# Substitutions in a minibinder modelled against ribonuclease VapC

The target is ribonuclease VapC from Campylobacterota.

Target sequence: MILLDTNILIQILKGDKITTDKVESLPESIAISSISAMELYYGAFNKKEVRKIEKFISLFEIIHLSREISTKSIKLIQTYAKSHNLDIPDSLIASTAIVNRCKLLTYNVRDFKYIDGIELS

Starting binder sequence: QLTERQIEARQLTRRLQFELFDALVDEDEDDDYLISSRVRELESDSDDNDILILEFYARDRDGNVIASMSFDFANDDPRRAASAFLRRIRSQ

The predicted pose of the binder on its target:
């Protein structure tokens, strides 16, 4: 299973063909975190965009937060927030991937590759 | 673990989902549908001949299914299937 980071979703939503074709061609099953869904909605400028995002998100399986994901994220922030500027959304996305044994697909490899237990696609 | 046919069914399903999204998002109309899909496997008598059924659903905001379509992955053209599904949605 491959977890799509928010930046991948933004590029598909913008109609970027390279990103869309890449995701279409993946042999694995795909999912998104609820954090990525929240980030897309948070970035909407108006209700028309919120409706577009709702239709877009409905295409994907969502991996919801859990106690285990939350516990992992606390440890990741404790370890990496001051050394690597790991922020809360990225810690939750990384923890979702680690706990669910997903590979993470992202264009921001530098933001994740230092995290122990992460597997990047 | 995944057969070549299962991989192809997933890739086709994603392509159809993105094509349906693009066709529906460009409309500024009252047709407010949420699209979902899945691949369902039906067992066959042979190791490599599992039947793969692609299922699509359109739901209104109340969760009512207003259109659905299923088709056999091996026998259907994705563009014809997507067009047939869109016609079914639009006839509602």
């Amino acid at each position: 299973m491959i977890l799509l980071d928010t930046n991948i979703l933004i590029q598909i939503l913008k109609g970027d063909k390279i990103t869309t074709d890449k995701v279409e061609s993946l042999p694995e099953s795909i999912a998104i975190s609820s954090i990525s869904a929240m980030e897309l909605y948070y970035g909407a400028f108006n209700k028309k965009e919120v409706r577009k995002i709702e239709k877009f998100i409905s295409l994907f399986e969502i991996i919801h937060l859990s106690r285990e994901i939350s516990t992992k994220s606390i440890k990741l922030i404790q370890t990496y927030a001051k050394s690597h500027n790991l922020d809360i959304p990225d810690s939750l996305i990384a923890s979702t991937a680690i706990v669910n044994r997903c590979k993470l697909l992202t264009y921001n490899v530098r933001d994740f590759k230092y995290i122990d237990g992460i597997e990047l696609s | 673990q995944l057969t070549e046919r299962q991989i192809e069914a997933r890739q086709l399903t994603r392509r159809l989902q993105f094509e349906l999204f693009d066709a529906l998002v460009d409309e500024d109309e009252d047709d407010d549908y949420l699209i979902s899909s899945r691949v369902r496997e039906l067992e066959s008598d042979s190791d490599d001949n599992d039947i793969l059924i692609l299922e699509f659903y359109a739901r209104d905001r109340d969760g009512n299914v207003i259109a659905s379509m299923s088709f056999d992955f091996a026998n259907d053209d994705p563009r014809r299937a997507a067009s047939a599904f869109l016609r079914r949605i639009r006839s509602q």

Every structure and binding outcome described here is predicted by computation rather than measured.

## 1. Phe21Leu/Arg61Glu

Phe21, in the binder's first helix, packs against target Leu13, Lys52, Lys55, Phe56 and Leu59, while Arg61, in a loop, forms a salt bridge with target Glu54. Predicted binding is weaker, and the starting design remains the parent sequence. No reliable pose emerges. Leucine may underfill the hydrophobic site and glutamate may repel Glu54, but their effects cannot be separated.

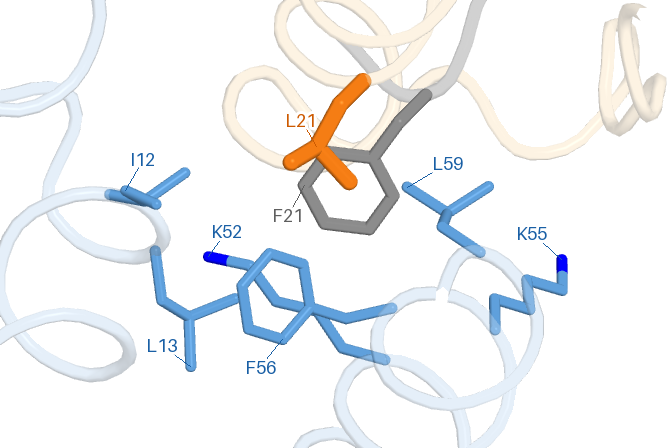
Phe21Leu near target Leu13, Lys52, Lys55, Phe56 and Leu59, with the old side chain gray, the new one orange and target residues blue. Each close-up shows one of several predicted models, with close polar atoms joined by dashes; the text counts only contacts that most of the models share.

## 2. Gln11His

Gln11, in the first helix, rests on target Ser25 and hydrogen bonds to its backbone. The substitution is predicted to diminish binding greatly and is discarded. The binder's placement becomes uncertain, perhaps because a rigid imidazole cannot reproduce the reach and geometry of glutamine's flexible amide.

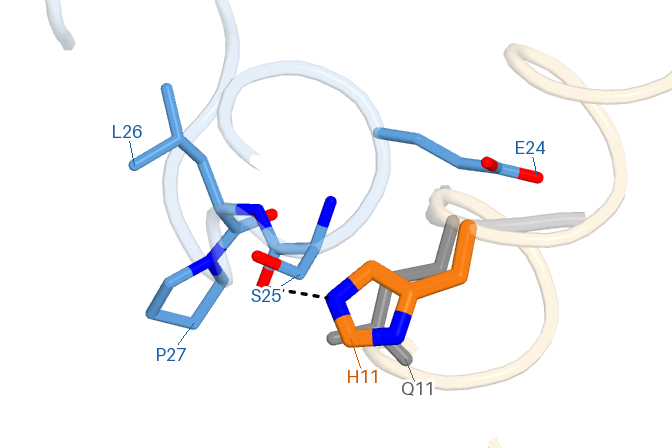
Gln11His beside target Glu24, Ser25, Leu26 and Pro27.

## 3. Gln17Phe/Leu34His

Binder Gln17 hydrogen bonds to the backbone of target Leu59, and Leu34, on the first strand, lies against target Glu54, Lys55 and Ser58. This candidate underperforms badly in silico and is dropped. With no dependable pose, the cause is open: phenylalanine may crowd the target helix, or histidine may be too polar for the strand's packing site.

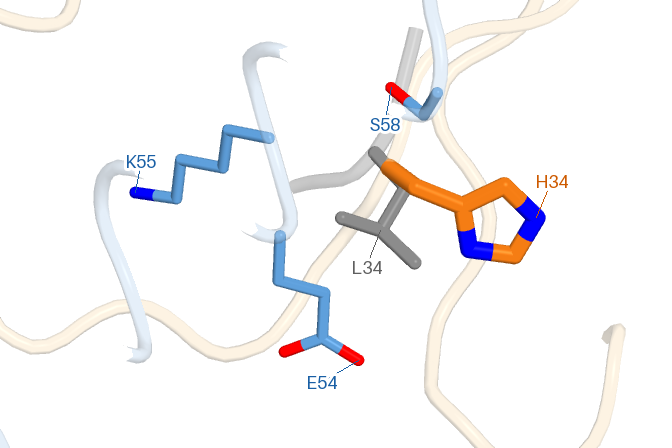
Leu34His with target Glu54, Lys55 and Ser58.

## 4. Glu29Gln

Binder Glu29 sits in a loop and only grazes target Arg51. Removing its charge is predicted to be neutral, so the parent sequence stands. Gln29 makes no lasting contact, suggesting that this side chain contributes little in the loop's present arrangement.

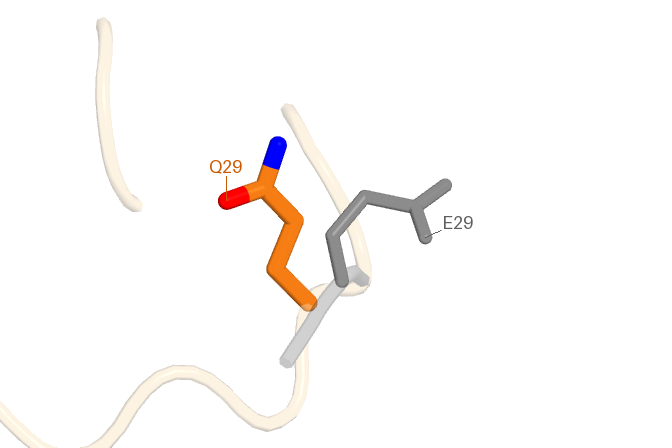
Glu29Gln, with no target residue near enough to be drawn.

## 5. Arg15Lys

Arg15, in the first helix, packs against target Glu24. Predicted binding is essentially unchanged, and arginine stays. Lysine, also long and positive, keeps the same contact. Elsewhere, binder Asp31 gains a salt bridge with target Lys55 while binder Arg10 leaves target Ser29.

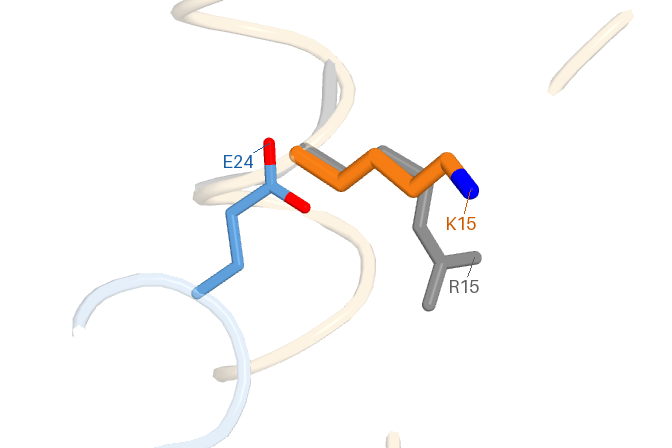
Arg15Lys next to target Glu24.

## 6. Leu2Pro

Leu2, in the binder's N-terminal loop, brushes target Pro27. The substitution is predicted to boost binding and enters the parent sequence. Pro2 has no persistent contact with the target, so contacts do not explain the gain. Proline may stiffen the chain ahead of the first helix.

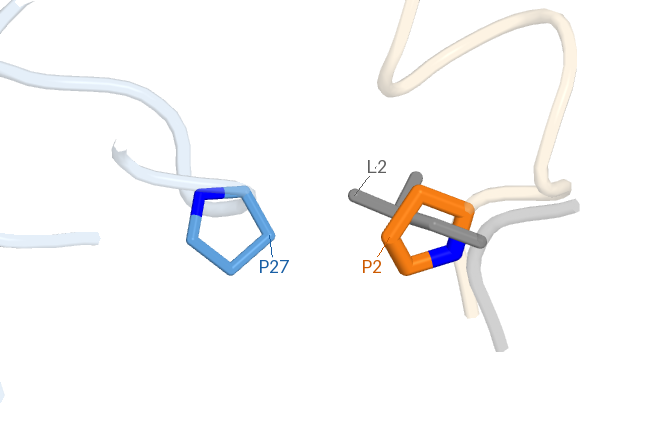
Leu2Pro near target Pro27.

## 7. Leu34Phe

Binder Leu34 packs on the target helix at Glu54, Lys55 and Ser58. The candidate is expected to be a stronger binder and becomes the parent sequence. Phe34 meets the same residues, and its broad ring plausibly covers their aliphatic portions better.

The interface also shifts. Binder Arg10 and Arg14 gain packing on target Glu28 and Val23, respectively. Binder Phe18 loses touch with target Ile12 and Thr20, and binder Ile35 loses its backbone hydrogen bond to target Ser58.

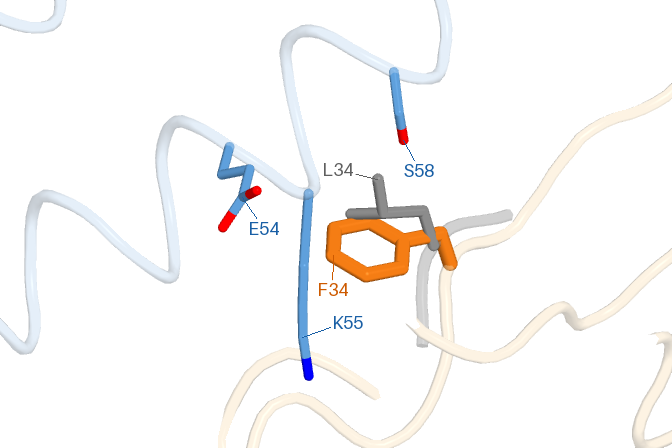
Leu34Phe against target Glu54, Lys55 and Ser58.

## 8. Arg15Met/Phe34Leu

Binder Arg15 leans on target Glu24, and Phe34 covers target Glu54, Lys55 and Ser58. Together the substitutions are predicted to be deleterious, and neither is kept.

Both new residues retain those partners, and binder Phe18 regains target Ile12 and Thr20. However, binder Arg10, Glu29 and Ile35 lose contacts with target Glu28, Arg51 and Leu59, respectively. Undoing the previous gain at position 34 could account for the result, though losing the positive charge beside Glu24 may contribute.

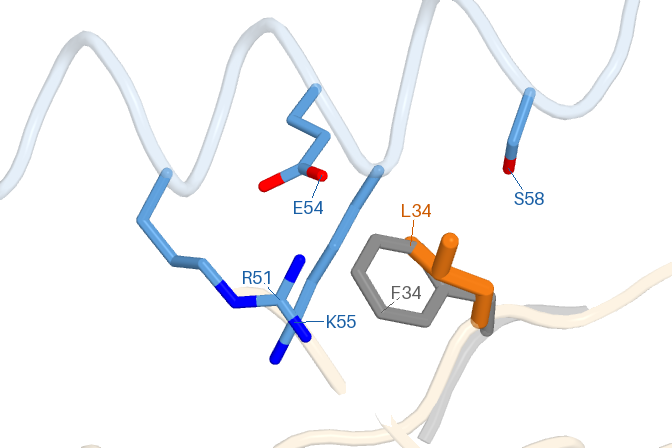
Phe34Leu among target Arg51, Glu54, Lys55 and Ser58.

## 9. Val25Glu/Arg80Ala

Val25, in the first helix, packs on target Lys52, while Arg80, in the second, has no stable target contact. Predicted binding is stronger, and both substitutions are carried forward.

Glu25 keeps the packing and adds a salt bridge to target Lys55. Binder Asp28 and Asp32 pair with target Lys48 and Lys55, respectively, although binder Glu29 loses its backbone hydrogen bond to target Arg51. Charge complementarity with this basic helix is a likely explanation, but Ala80, still without a contact, may help indirectly.

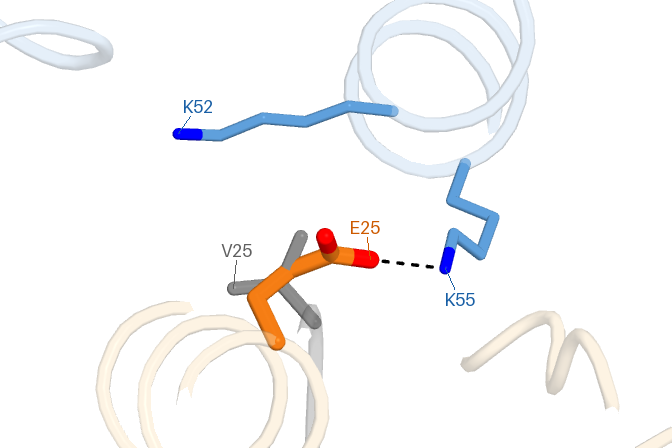
Val25Glu beside target Lys52 and Lys55.

## 10. Arg10Gln/Arg61Tyr

Arg10, in the first helix, hydrogen bonds to the backbone of target Pro27 and packs on target Glu28 and Ser29. Binder Arg61 pairs with target Glu54. The candidate is expected to be a much weaker binder and is set aside.

Gln10 only skims Pro27, Tyr61 hardly reaches target Arg51 and Glu54, and binder Asp28 loses its bridge to target Lys48. Separate parts of the interface loosen together, so neither substitution can be singled out.

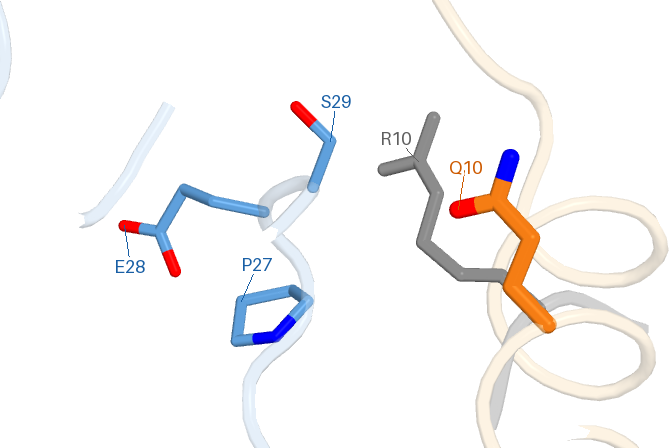
Arg10Gln alongside target Pro27, Glu28 and Ser29.

## 11. Ile7His

Ile7, early in the first helix, packs on target Pro27. Histidine here is predicted to be strongly deleterious and is not retained. His7 still touches Pro27, but binder Arg10 loses its packing on target Glu28. That small change hardly explains so large a loss, though a flat ring may fit the proline less well than a branched side chain.

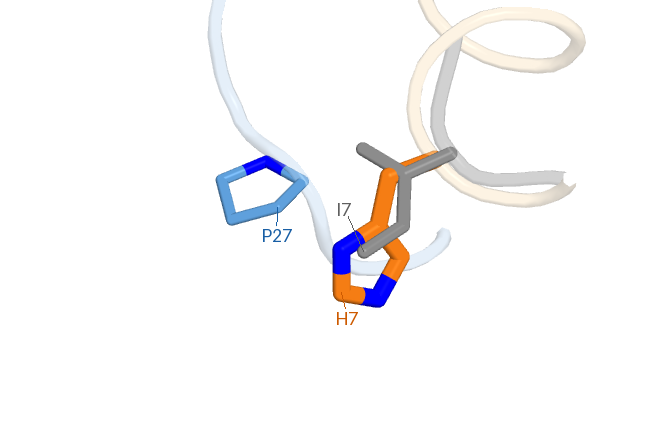
Ile7His against target Pro27.

## 12. Gln17Ser/Asp31Ala

Binder Gln17 hydrogen bonds to the backbone of target Leu59, while Asp31, in the acidic loop, now has no steady partner. The candidate outperforms the parent sequence in silico and replaces it.

Ser17 makes only glancing contact with Leu59, so the old hydrogen bond appears dispensable. The backbones of binder Ala31 and Glu29 hydrogen bond to target Lys55. Glu29 also packs and pairs with target Lys48, while binder Asp28 and Asp32 give up their salt bridges. The loop may be better seated, but either substitution could be responsible.

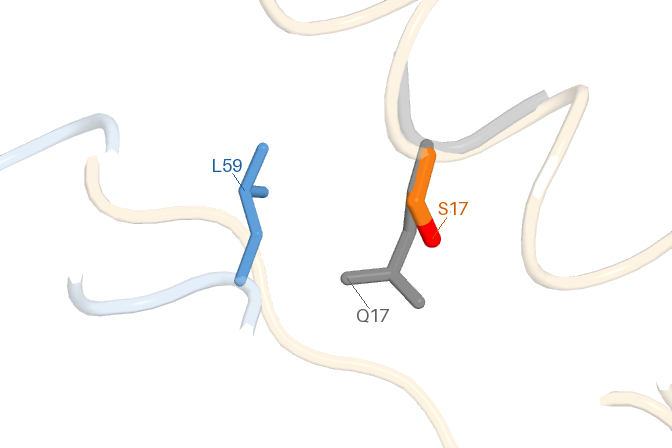
Gln17Ser next to target Leu59.

## 13. Phe18Asn/Asp32Pro

Phe18, in the first helix, nestles among target Val23, Glu24, Leu59 and Phe60. Binder Asp32 lightly touches target Arg51 and Lys55. Predicted binding is far weaker, leaving the parent sequence in place. The model finds no convincing pose. A small polar amide probably suits the hydrophobic site poorly, and proline may also distort the binder's loop.

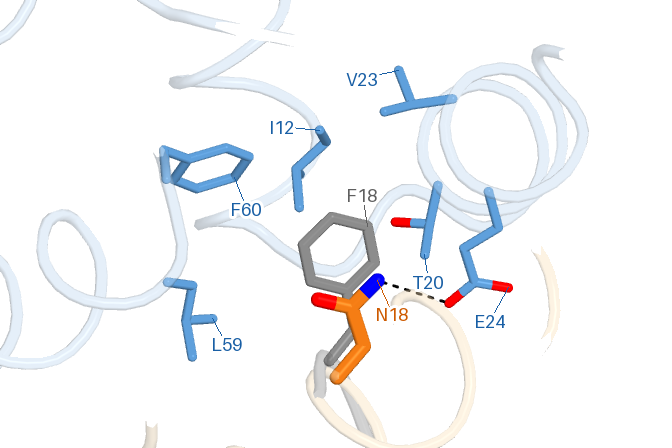
Phe18Asn amid target Ile12, Thr20, Val23, Glu24, Leu59 and Phe60.

## 14. Arg10Asn/Arg14Lys

Binder Arg10 hydrogen bonds to the backbone of target Pro27 and packs on Glu28 and Ser29. One helical turn along, Arg14 bonds to the backbone of target Val23, Glu24, Leu26 and Glu28, and packs on Val23, Glu24 and Ile30. The pair is predicted to be beneficial and joins the parent sequence.

Asn10 preserves arginine's contacts. Lys14 keeps the packing but hydrogen bonds only to Leu26 and Glu28. Contacts alone do not explain the gain, although smaller donors may fit the target loop more comfortably.

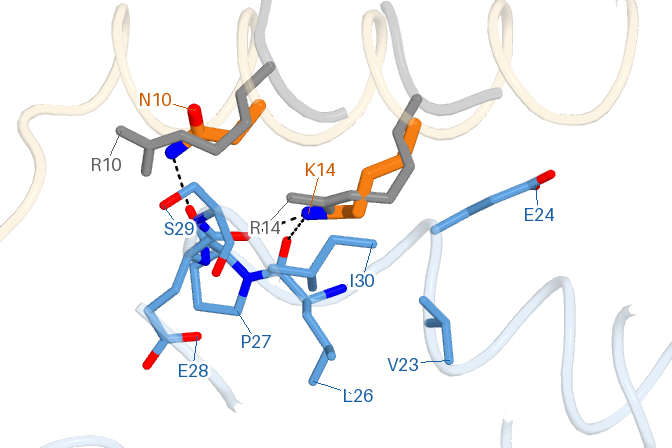
Arg10Asn/Arg14Lys along target Val23, Glu24, Leu26, Pro27, Glu28, Ser29 and Ile30.

## 15. Gln6Glu/Ile35Val

Gln6, in the first helix, has no regular target contact. Ile35, on the first strand, packs on target Leu59 and makes a backbone hydrogen bond to target Ser58. These substitutions are predicted to diminish binding sharply and are rejected.

Glu6 just reaches target Pro27, while Val35 keeps the packing but loses the hydrogen bond. That bond also vanished with Leu34Phe, so its loss is an incomplete explanation. Valine may pack less snugly, or the added charge may be unwelcome near the target's acidic residues.

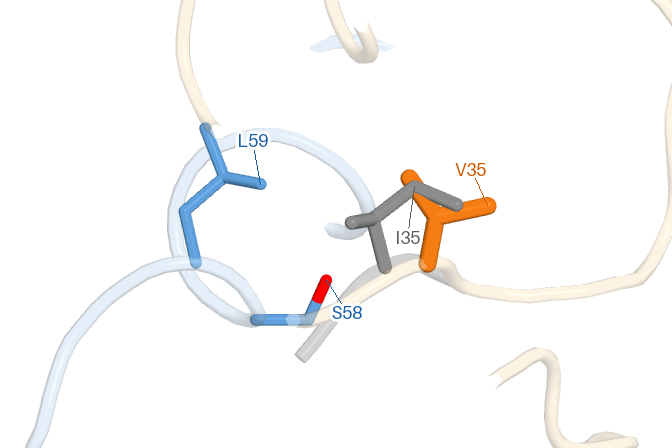
Ile35Val with target Ser58 and Leu59.

## 16. Glu4Ser/Ile7Thr

In the first helix, Glu4 makes no consistent target contact and Ile7 rests on target Pro27. The candidate performs about equally in silico, so the parent sequence is retained.

Ser4 remains free and Thr7 still packs on Pro27. Binder Pro2 gains packing on target Glu28, and binder Lys14 a hydrogen bond to the backbone of target Val23. Threonine is β-branched like isoleucine, so the contrast with histidine suggests that shape matters more than polarity here.

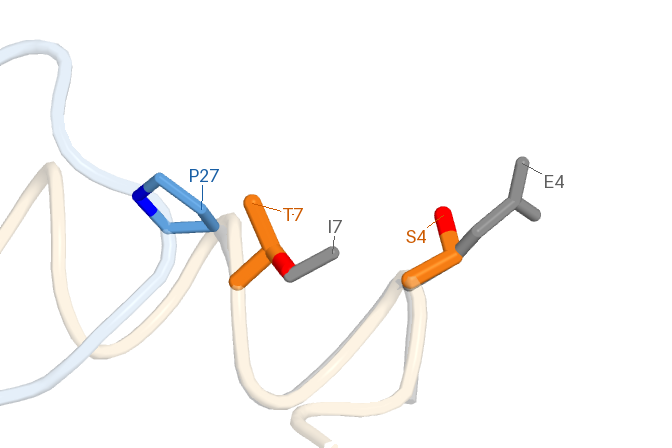
Glu4Ser/Ile7Thr near target Pro27.

## 17. Asp32Lys

Binder Asp32 now forms a salt bridge with target Arg51. Reversing its charge yields what is expected to be a far weaker binder, and aspartate stays. Lys32 finds no steady partner, and binder Glu29 loses both its packing and its salt bridge with target Lys48. Repulsion from the basic helix probably displaces the loop.

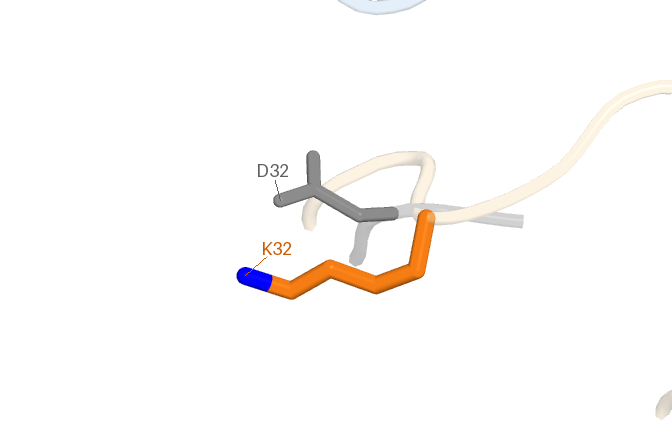
Asp32Lys, with the old binder laid onto the new pose and no target residue near enough to be drawn.

## 18. Glu29Asp/Ile35Thr

Binder Glu29 packs and pairs with target Lys48, and its backbone bonds to target Lys55. Binder Ile35 contacts target Ser58 and Leu59. Predicted binding is much weaker, and the candidate is not adopted.

Asp29 has no enduring contact, perhaps because it is too short to reach Lys48. Thr35 keeps the backbone hydrogen bond to Ser58 but no longer packs on Leu59. Either loss could matter.

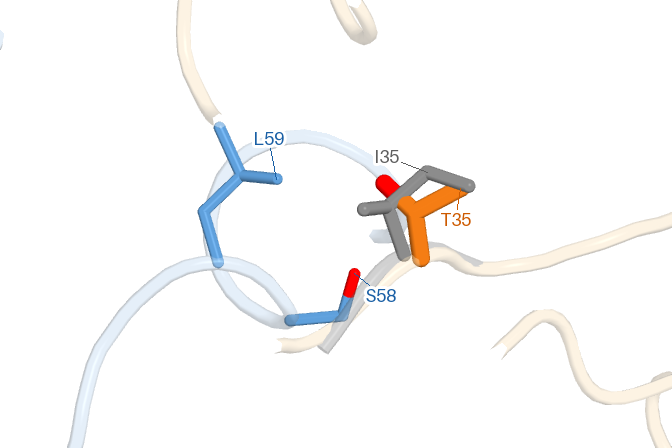
Ile35Thr beside target Ser58 and Leu59.

## What the predictions favor

The best design is candidate 14, carrying Leu2Pro/Arg10Asn/Arg14Lys/Gln17Ser/Val25Glu/Asp31Ala/Leu34Phe/Arg80Ala. Its interface is confidently modelled, and its predicted binding is far stronger than that of the starting design.

Final binder sequence: QPTERQIEANQLTKRLSFELFDALEDEDEDADYFISSRVRELESDSDDNDILILEFYARDRDGNVIASMSFDFANDDPRAAASAFLRRIRSQ

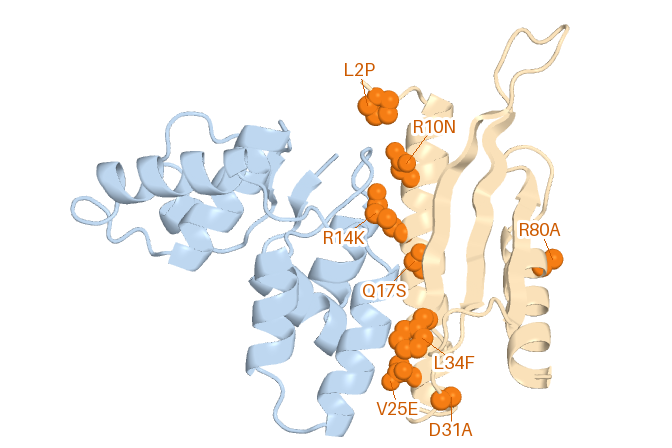
The final complex, with the target pale blue, the binder pale orange and side chains that differ from the start as orange spheres.

The predictions favor a hydrophobic center, with binder Phe18 and Phe21 covering the target patch around Leu13, Val23, Phe56, Leu59 and Phe60. On the binder's strand, they prefer phenylalanine to leucine at position 34, against target Glu54, Lys55 and Ser58, and keep Ile35 on target Leu59. Candidates that shrink Phe18, Phe21 or Ile35 all underperform in silico, though each carries another substitution.

Along target residues 23 to 30, the models favor hydrogen bond donors to the backbone: binder Asn10, Gln11 and Lys14. Position 7 accepts a β-branched residue against target Pro27, and position 15 accepts arginine or lysine beside target Glu24.

The target's Lys48, Arg51 and Lys55 are matched by binder Glu29, Asp32 and Glu25, respectively, while binder Arg61 pairs with target Glu54. Proline is favored at binder position 2, and small residues at 17 and 31 are favored as a pair. The clearest things to avoid, each predicted to be strongly deleterious on its own, are histidine at binder position 7 or 11 and lysine at position 32.